Side-chain changes in an antibody Fv designed against ComFB

The site considered here on late competence development protein ComFB poses a problem of mixed chemistry. Its helices and loops place nonpolar side chains beside acidic, basic and amide groups, so a binder must cover the former without leaving the latter short of polar partners. All structures and effects described come from computation, and none has been tested by experiment.

Target sequence: MVTLKNYMEEVVFNLIDSVLNDIDMCKCELCIKDIAALALNSLPPKYIVSEKGELYSKVNSLRSQFEVDVISAITKAAVLVKKTPRHK

Starting design: VH: QVQLQETGGGLVQPGGSMKISCVTSGFTSSITITSWVRQSPGKGLEWVAEIRSIGKIDTTYYAPSVKGRFTVSRDDSQNMVYLQMNNLRAEDTGIYYCAQFDFLQGDELYWGQGTTVTVSS VL: DIVLTQTPLTLPVSPGQRATISCRASQSLDYFGTNNLNWYQQKPGQPPKLLVHAASKLASGVPARFSGSGSGTDFTLTIHPVEPEDFATYYCQQLVEYPLTFGGGTKLEIK

Computed backbone of the complex, before any changes:
Amino acid sequence: MVTLKNYMEEVVFNLIDSVLNDIDMCKCELCIKDIAALALNSLPPKYIVSEKGELYSKVNSLRSQFEVDVISAITKAAVLVKKTPRHK
Amino acid sequence: QVQLQETGGGLVQPGGSMKISCVTSGFTSSITITSWVRQSPGKGLEWVAEIRSIGKIDTTYYAPSVKGRFTVSRDDSQNMVYLQMNNLRAEDTGIYYCAQFDFLQGDELYWGQGTTVTVSS
Amino acid sequence: DIVLTQTPLTLPVSPGQRATISCRASQSLDYFGTNNLNWYQQKPGQPPKLLVHAASKLASGVPARFSGSGSGTDFTLTIHPVEPEDFATYYCQQLVEYPLTFGGGTKLEIK
């Protein structure tokens, strides 16, 4: 199956759990999605047409600085969500 | 403020071993990338090795010139990153800098002042 | 390994003039629209200092007289006007694939 996907979504969701493992904050579904949304909105979208397995292979071969930029976006988003979570 | 300091350099014979350290003083986190960069007269800057510490998982990378001989590691409890250098050669001589990026302390790259490693008979 | 070739090796300039330093990569440094090249300044007896990242983005605290440009394989660091404190050695570094290689350096000298 050929799909149109924003590659940045795959990259963010593949890294978000690892990044948040180092941060003491709420990790409920709403907080995770708020972090992902903030990170994605700060990153340029990378729309590609790909087969499902091919996309995961590209994520696993991330280059040094690109991965740093994504981790930085997730970390900044997590700090913001930690200060002002949208749940009680 | 964050400061990095390399320690452990000195004189060593070819084929010998040496361990150098990068000590962080001030505030730091466990989400970091620490790199070793060396510089010798006539060669300029050379990236040597790197340790990425994300999610309590360390991932290491090495230049081909040192792979199999050098090992980078860290001790989170002491804010230290180590470079174990084995089977040293004359071409390993130089000033060794550590550089660190801390994802939680802002977007700055911090450098130490360097420590000199001399491999000579 | 990606080879970075810097030109010139030595660049004599007078204060107030424009300095232009080139870095050419053996393969493209573009990865998903980002050109993964840093520029560093190094003065004798000091560690390198980051000036530019992602080819064109100035690091915090770096004066606006520094600018980076270029894409793909050809990159430029421009200093205009050159100030007395800018006489130093400048290095490019690629961050697209390991090993994260540096260029050979360009020494900016007073003319």

Numbering runs sequentially along each chain. Binder residues are marked heavy-chain or light-chain, and unmarked residues belong to the target. Each step is compared with the baseline, the best design up to that point.

The first step puts tyrosine in place of heavy-chain Gly55 and aspartate in place of light-chain Phe32. The predicted effect is negative, and the variant has no reliable docking. The glycine's backbone hydrogen-bonds with Ser18, Asn21 and Asp22, while the phenylalanine rests against Tyr7, Lys46 and Phe66. Either added bulk or the lost ring could be responsible.

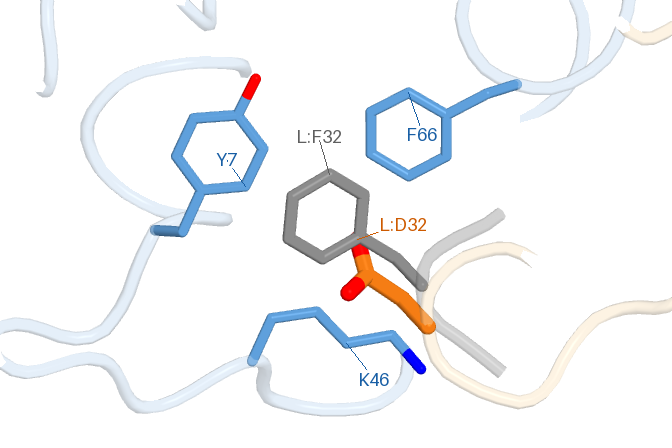
Aspartate (orange) in place of light-chain Phe32 (gray), overlaid on the earlier pose, with target Tyr7, Lys46 and Phe66 in blue. The close-ups each come from a single predicted structure, whose polar contacts are dashed; some don't hold up in repeat predictions, and the text doesn't count them.

Methionine in place of heavy-chain Ile54 is predicted to be harmful. The isoleucine lies against Ser18, Val19 and Ile71, whereas the variant cannot be placed with confidence. A flexible, unbranched chain may fill this spot less well.

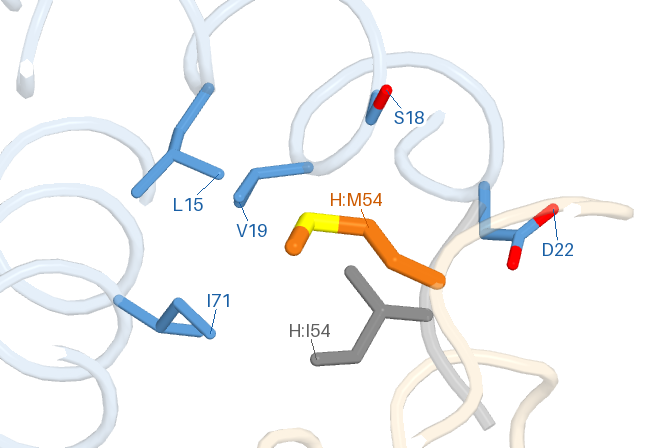
Methionine in place of heavy-chain Ile54, near Ser18, Val19 and Ile71.

With glutamate in place of heavy-chain Gly55, computed binding goes down sharply, and no dependable pose emerges. The glycine brings the CDR-H2 backbone close to the Ser18 helix, probably leaving little room for a side chain. A carboxylate near Asp22 may add repulsion.

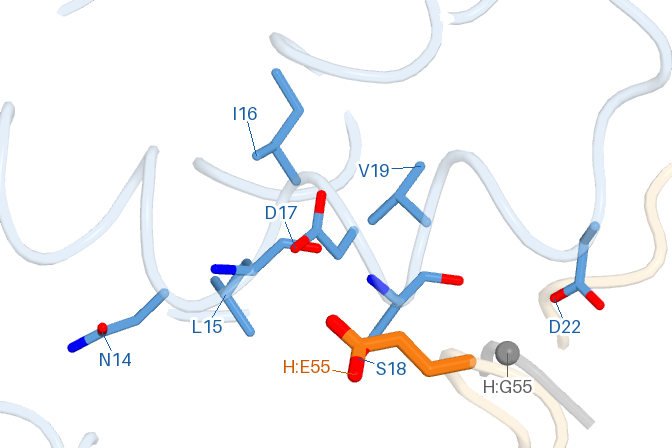
Glutamate in place of heavy-chain Gly55, overlaid on the earlier pose near Ser18 and Asp22.

Leucine in place of heavy-chain Ile31 is predicted to be beneficial and enters the baseline. This CDR-H1 residue stays against Asp22 but loosens from Ile23. Heavy-chain Lys56 gains a hydrogen bond to the Asn21 backbone, while light-chain Phe32 loses its backbone bond to Lys46. These exchanges do not clearly explain the gain.

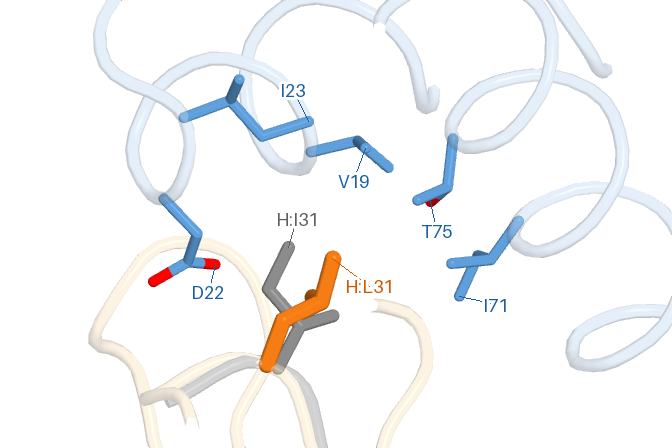
Leucine in place of heavy-chain Ile31, near Asp22, Ile23 and Thr75.

Leucine in place of heavy-chain Phe103, together with methionine in place of light-chain Leu95, has a strongly negative predicted effect. The CDR-H3 ring normally covers Val68, Ile71, Ser72 and Thr75, and the CDR-L3 leucine meets Gln65 through both side chain and backbone. The variant's placement is uncertain, and this step cannot apportion the loss.

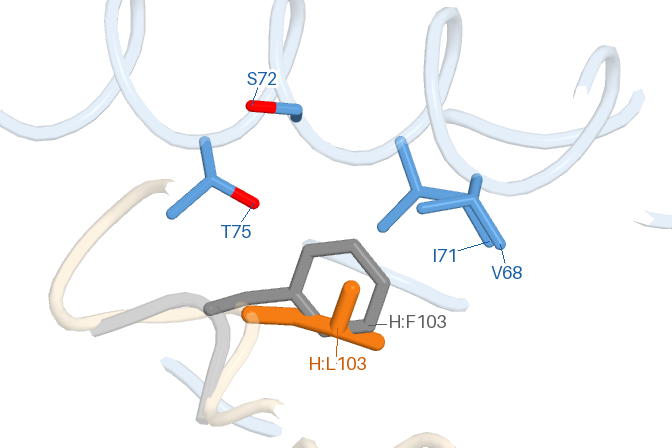
Leucine in place of heavy-chain Phe103, overlaid on the earlier pose beside Val68, Ile71, Ser72 and Thr75.

Arginine in place of heavy-chain Lys56 and phenylalanine in place of light-chain Tyr31 are together predicted to be neutral, so the baseline stands. The arginine gives up the bond to Asn21 and bonds to Asp22 through its backbone. The new ring still contacts Arg63 and Phe66, suggesting that the tyrosine hydroxyl matters little.

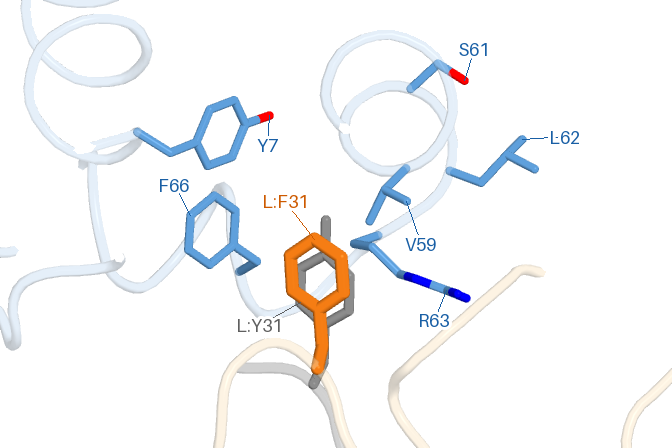
Phenylalanine in place of light-chain Tyr31, near Arg63 and Phe66.

With isoleucine in place of heavy-chain Leu104 and threonine in place of light-chain Leu95, computed binding goes up, and both are carried forward. The leucine in CDR-H3 sits against Ile23 and Thr75, which the isoleucine only grazes, along with Asp22. The threonine preserves the packing and backbone bond with Gln65. The contacts offer no evident reason for the improvement.

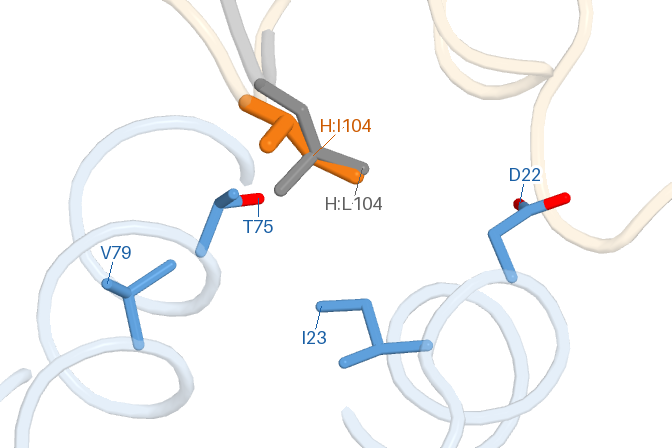
Isoleucine in place of heavy-chain Leu104, near Asp22, Ile23 and Thr75.

Isoleucine in place of heavy-chain Phe103 with serine in place of light-chain Phe32 is predicted to be highly deleterious. No trustworthy complex results. The pair removes aromatic cover from both the Val68–Thr75 helix face and the patch around Lys46 and Phe66, and either loss may contribute.

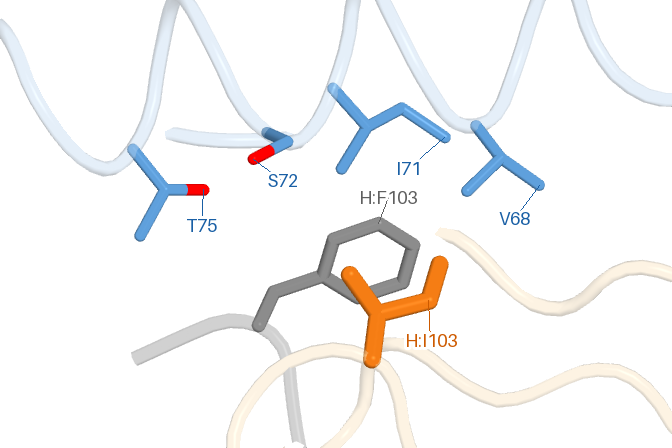
Isoleucine in place of heavy-chain Phe103, near Val68, Ile71, Ser72 and Thr75.

For asparagine in place of heavy-chain Ser53 and serine in place of heavy-chain Ile104, the predicted effect is negative. The asparagine, like its predecessor, only brushes Asp22, and the new serine retains just a light touch on Thr75. CDR-H1 gains contact with Val19, Asp22 and Ile23, apparently without making up for the changes.

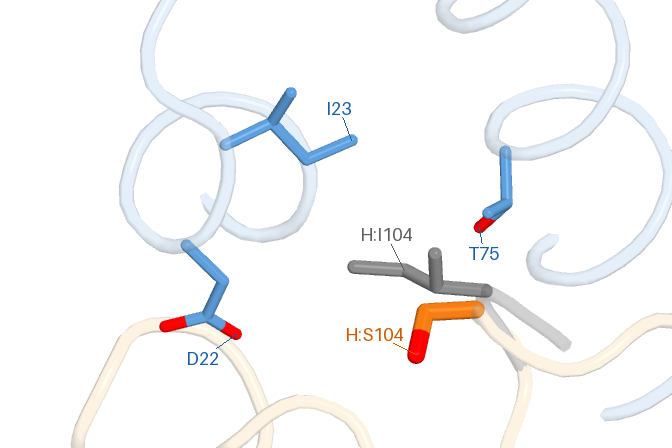
Serine in place of heavy-chain Ile104, near Asp22, Ile23 and Thr75.

Leucine in place of light-chain Glu97 is predicted to be harmless but brings no gain, and it is not retained. A salt bridge with Arg63 gives way to packing against Leu62 and Arg63. The two kinds of contact seem roughly interchangeable here.

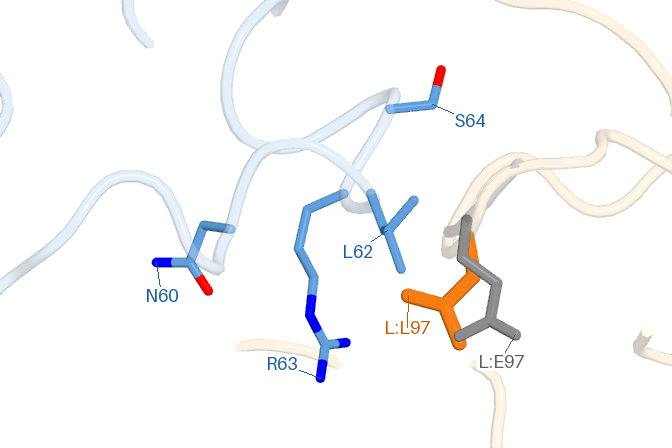
Leucine in place of light-chain Glu97, near Leu62 and Arg63.

When leucine in place of heavy-chain Phe103 is the only change, computed binding goes down steeply. The leucine reaches Ile71 but loses Val68, Ser72 and Thr75, and heavy-chain Arg52 loses a hydrogen bond to Ser64. This helix face appears to need the breadth of a ring, which may also account for the earlier losses with leucine and isoleucine here.

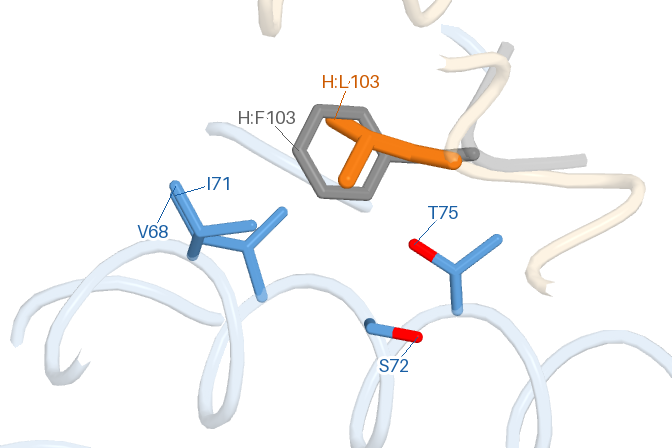
Leucine in place of heavy-chain Phe103, near Val68, Ile71, Ser72 and Thr75.

Tryptophan in place of light-chain Tyr31 plus asparagine in place of light-chain Thr95 is predicted to be harmful. The indole adds Val59 to the contacts with Arg63 and Phe66, and the asparagine adds hydrogen bonds with Ser64 and Gln65. However, heavy-chain Arg52 loses a bond to Ser64 and heavy-chain Phe103 leaves Thr75, so the local gains may come at the heavy chain's expense.

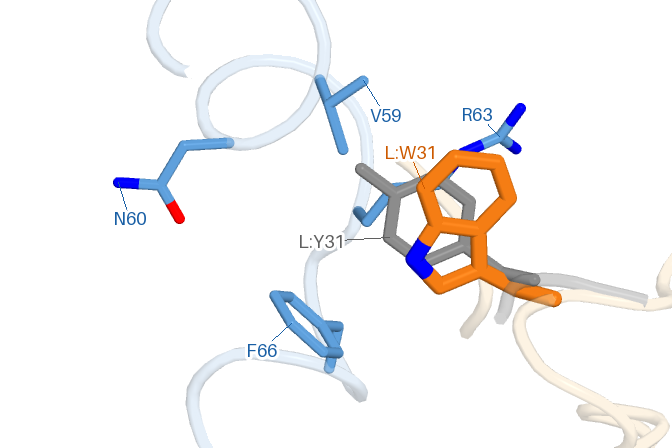
Tryptophan in place of light-chain Tyr31, near Val59, Arg63 and Phe66.

The predicted effect of tryptophan in place of heavy-chain Leu31 and alanine in place of light-chain Val96 is severely negative, with no credible docking. In the baseline the leucine fits against Asp22, Ile71 and Thr75, and the valine bonds backbone to backbone with Ser64. Crowding by the indole is plausible, although the changes are not separated.

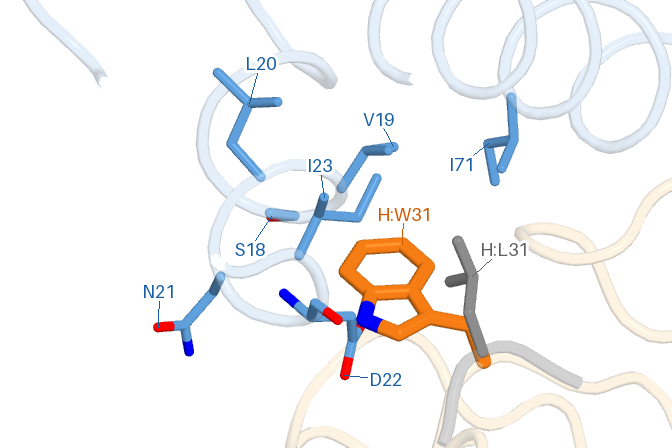
Tryptophan in place of heavy-chain Leu31, overlaid on the earlier pose near Asp22, Ile23 and Ile71.

Glutamine in place of both light-chain Tyr31 and light-chain Thr95 is predicted to be very harmful. The first glutamine trades Arg63 and Phe66 for Leu62, and the second keeps only the backbone bond to Gln65. Also lost are the salt bridge to Arg63, the packing of light-chain Tyr98 on Ser64 and a bond from heavy-chain Arg52 to Ser64, suggesting a wider loosening.

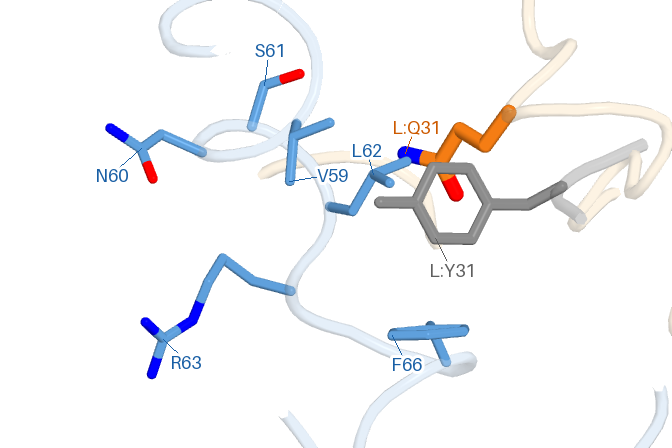
Glutamine in place of light-chain Tyr31, near Leu62, Arg63 and Phe66.

Tyrosine in place of light-chain Asn36 and phenylalanine in place of light-chain Tyr98 have a positive predicted effect, and both join the baseline. Where the CDR-L1 asparagine meets only Gln65, the tyrosine also packs against Phe66 and hydrogen-bonds to Asp69, a good match for a ring with a polar tip. The phenylalanine stays on Ser64 and gains a backbone bond with Leu62. Either change could supply the benefit.

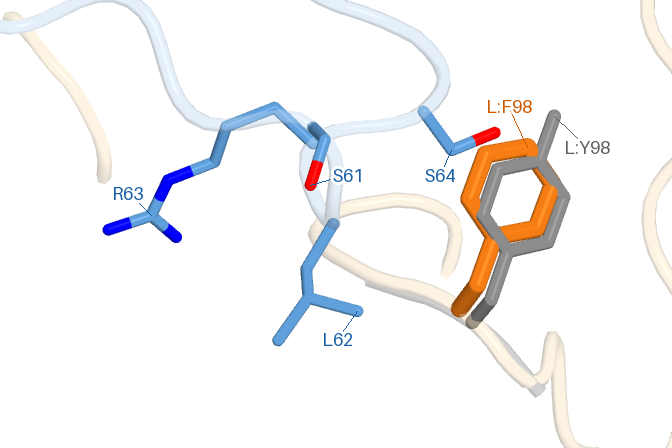
Phenylalanine in place of light-chain Tyr98, near Leu62 and Ser64.

Restoring leucine in place of light-chain Thr95 is predicted to be neutral, and threonine stays. The leucine keeps the backbone bond with Gln65 and adds packing there, while light-chain Phe98 loses its bond with Leu62. This hints that the earlier paired gain owes more to heavy-chain Ile104, although the surroundings now differ.

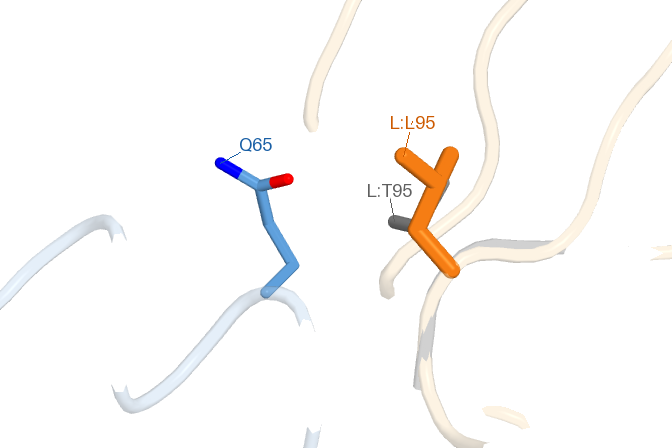
Leucine in place of light-chain Thr95, beside Gln65.

Computed binding goes down with tyrosine in place of heavy-chain Phe103 and glycine in place of light-chain Val96. The ring covers the same helix face, and the backbone bond with Ser64 survives, so the contacts leave the decline unexplained. A poorly accommodated hydroxyl or a more flexible CDR-L3 is possible.

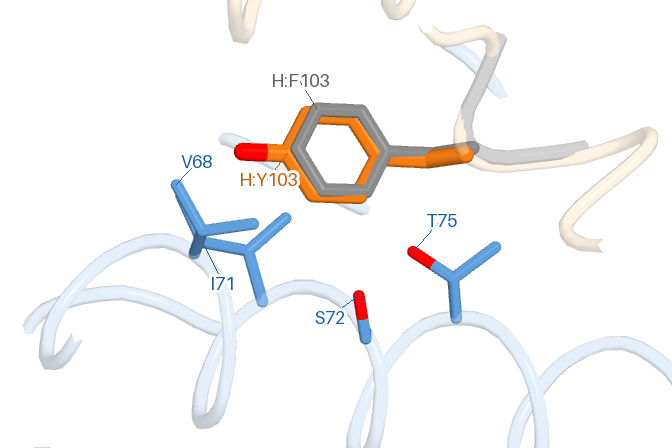
Tyrosine in place of heavy-chain Phe103, near Val68, Ile71, Ser72 and Thr75.

Proline in place of heavy-chain Ile54 with tryptophan in place of light-chain Tyr31 is predicted to be deleterious. The proline still touches Ile71, and the indole again adds Val59 to Arg63 and Phe66. The contacts show no clear cause, though proline may constrain CDR-H2 unfavorably.

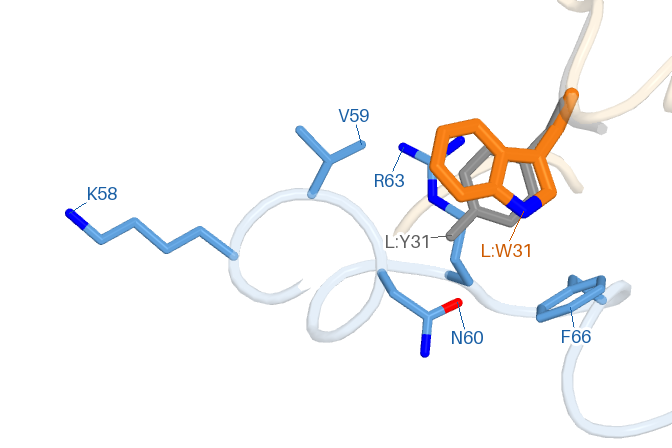
Tryptophan in place of light-chain Tyr31, near Lys58, Val59, Arg63 and Phe66.

The best design overall carries heavy-chain Leu31 and Ile104 and light-chain Tyr36, Thr95 and Phe98. Its predicted binding is far better than that of the start, and its interface is modelled with confidence.

Final design: VH: QVQLQETGGGLVQPGGSMKISCVTSGFTSSLTITSWVRQSPGKGLEWVAEIRSIGKIDTTYYAPSVKGRFTVSRDDSQNMVYLQMNNLRAEDTGIYYCAQFDFIQGDELYWGQGTTVTVSS VL: DIVLTQTPLTLPVSPGQRATISCRASQSLDYFGTNYLNWYQQKPGQPPKLLVHAASKLASGVPARFSGSGSGTDFTLTIHPVEPEDFATYYCQQTVEFPLTFGGGTKLEIK

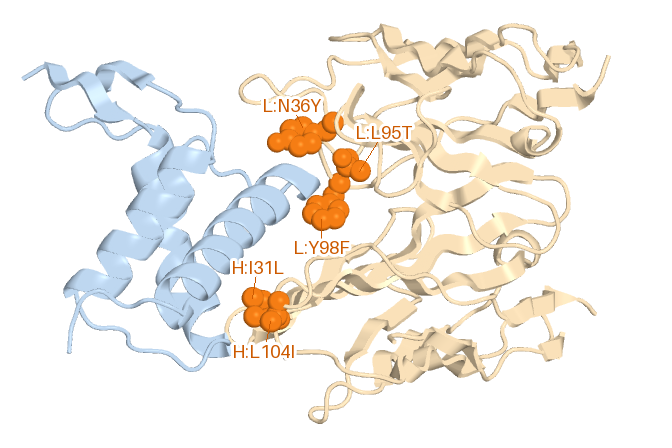
The final complex, with the target in pale blue, the binder in pale orange and side chains that differ from the start as orange spheres.

On the heavy chain, the predictions favor phenylalanine at position 103 across Val68, Ile71, Ser72 and Thr75, and glycine at 55, whose backbone meets Ser18 and Asp22. Branched nonpolar residues suit positions 31, 54 and 104, with leucine against Asp22 and Thr75, isoleucine against Ile71 and isoleucine against Ile23, respectively. Heavy-chain Arg52, which is never varied, bonds to Ser64 and pairs with Glu67, and several poorer variants lose one of its bonds.

On the light chain, the favored design keeps rings at 31 and 32 against Arg63, Phe66 and Lys46, and combines a tyrosine at 36 reaching Asp69 with phenylalanine at 98. Light-chain positions 95, 96 and 98 hold Gln65, Ser64 and Leu62 through backbone hydrogen bonds, with threonine or leucine serving at 95 and glutamate or leucine at 97. The predictions argue against an aliphatic residue at heavy-chain 103, a large side chain at heavy-chain 55 and methionine at heavy-chain 54. On the weaker evidence of paired changes, they also discourage tryptophan at position 31 of either chain and polar replacements for the CDR-L1 rings.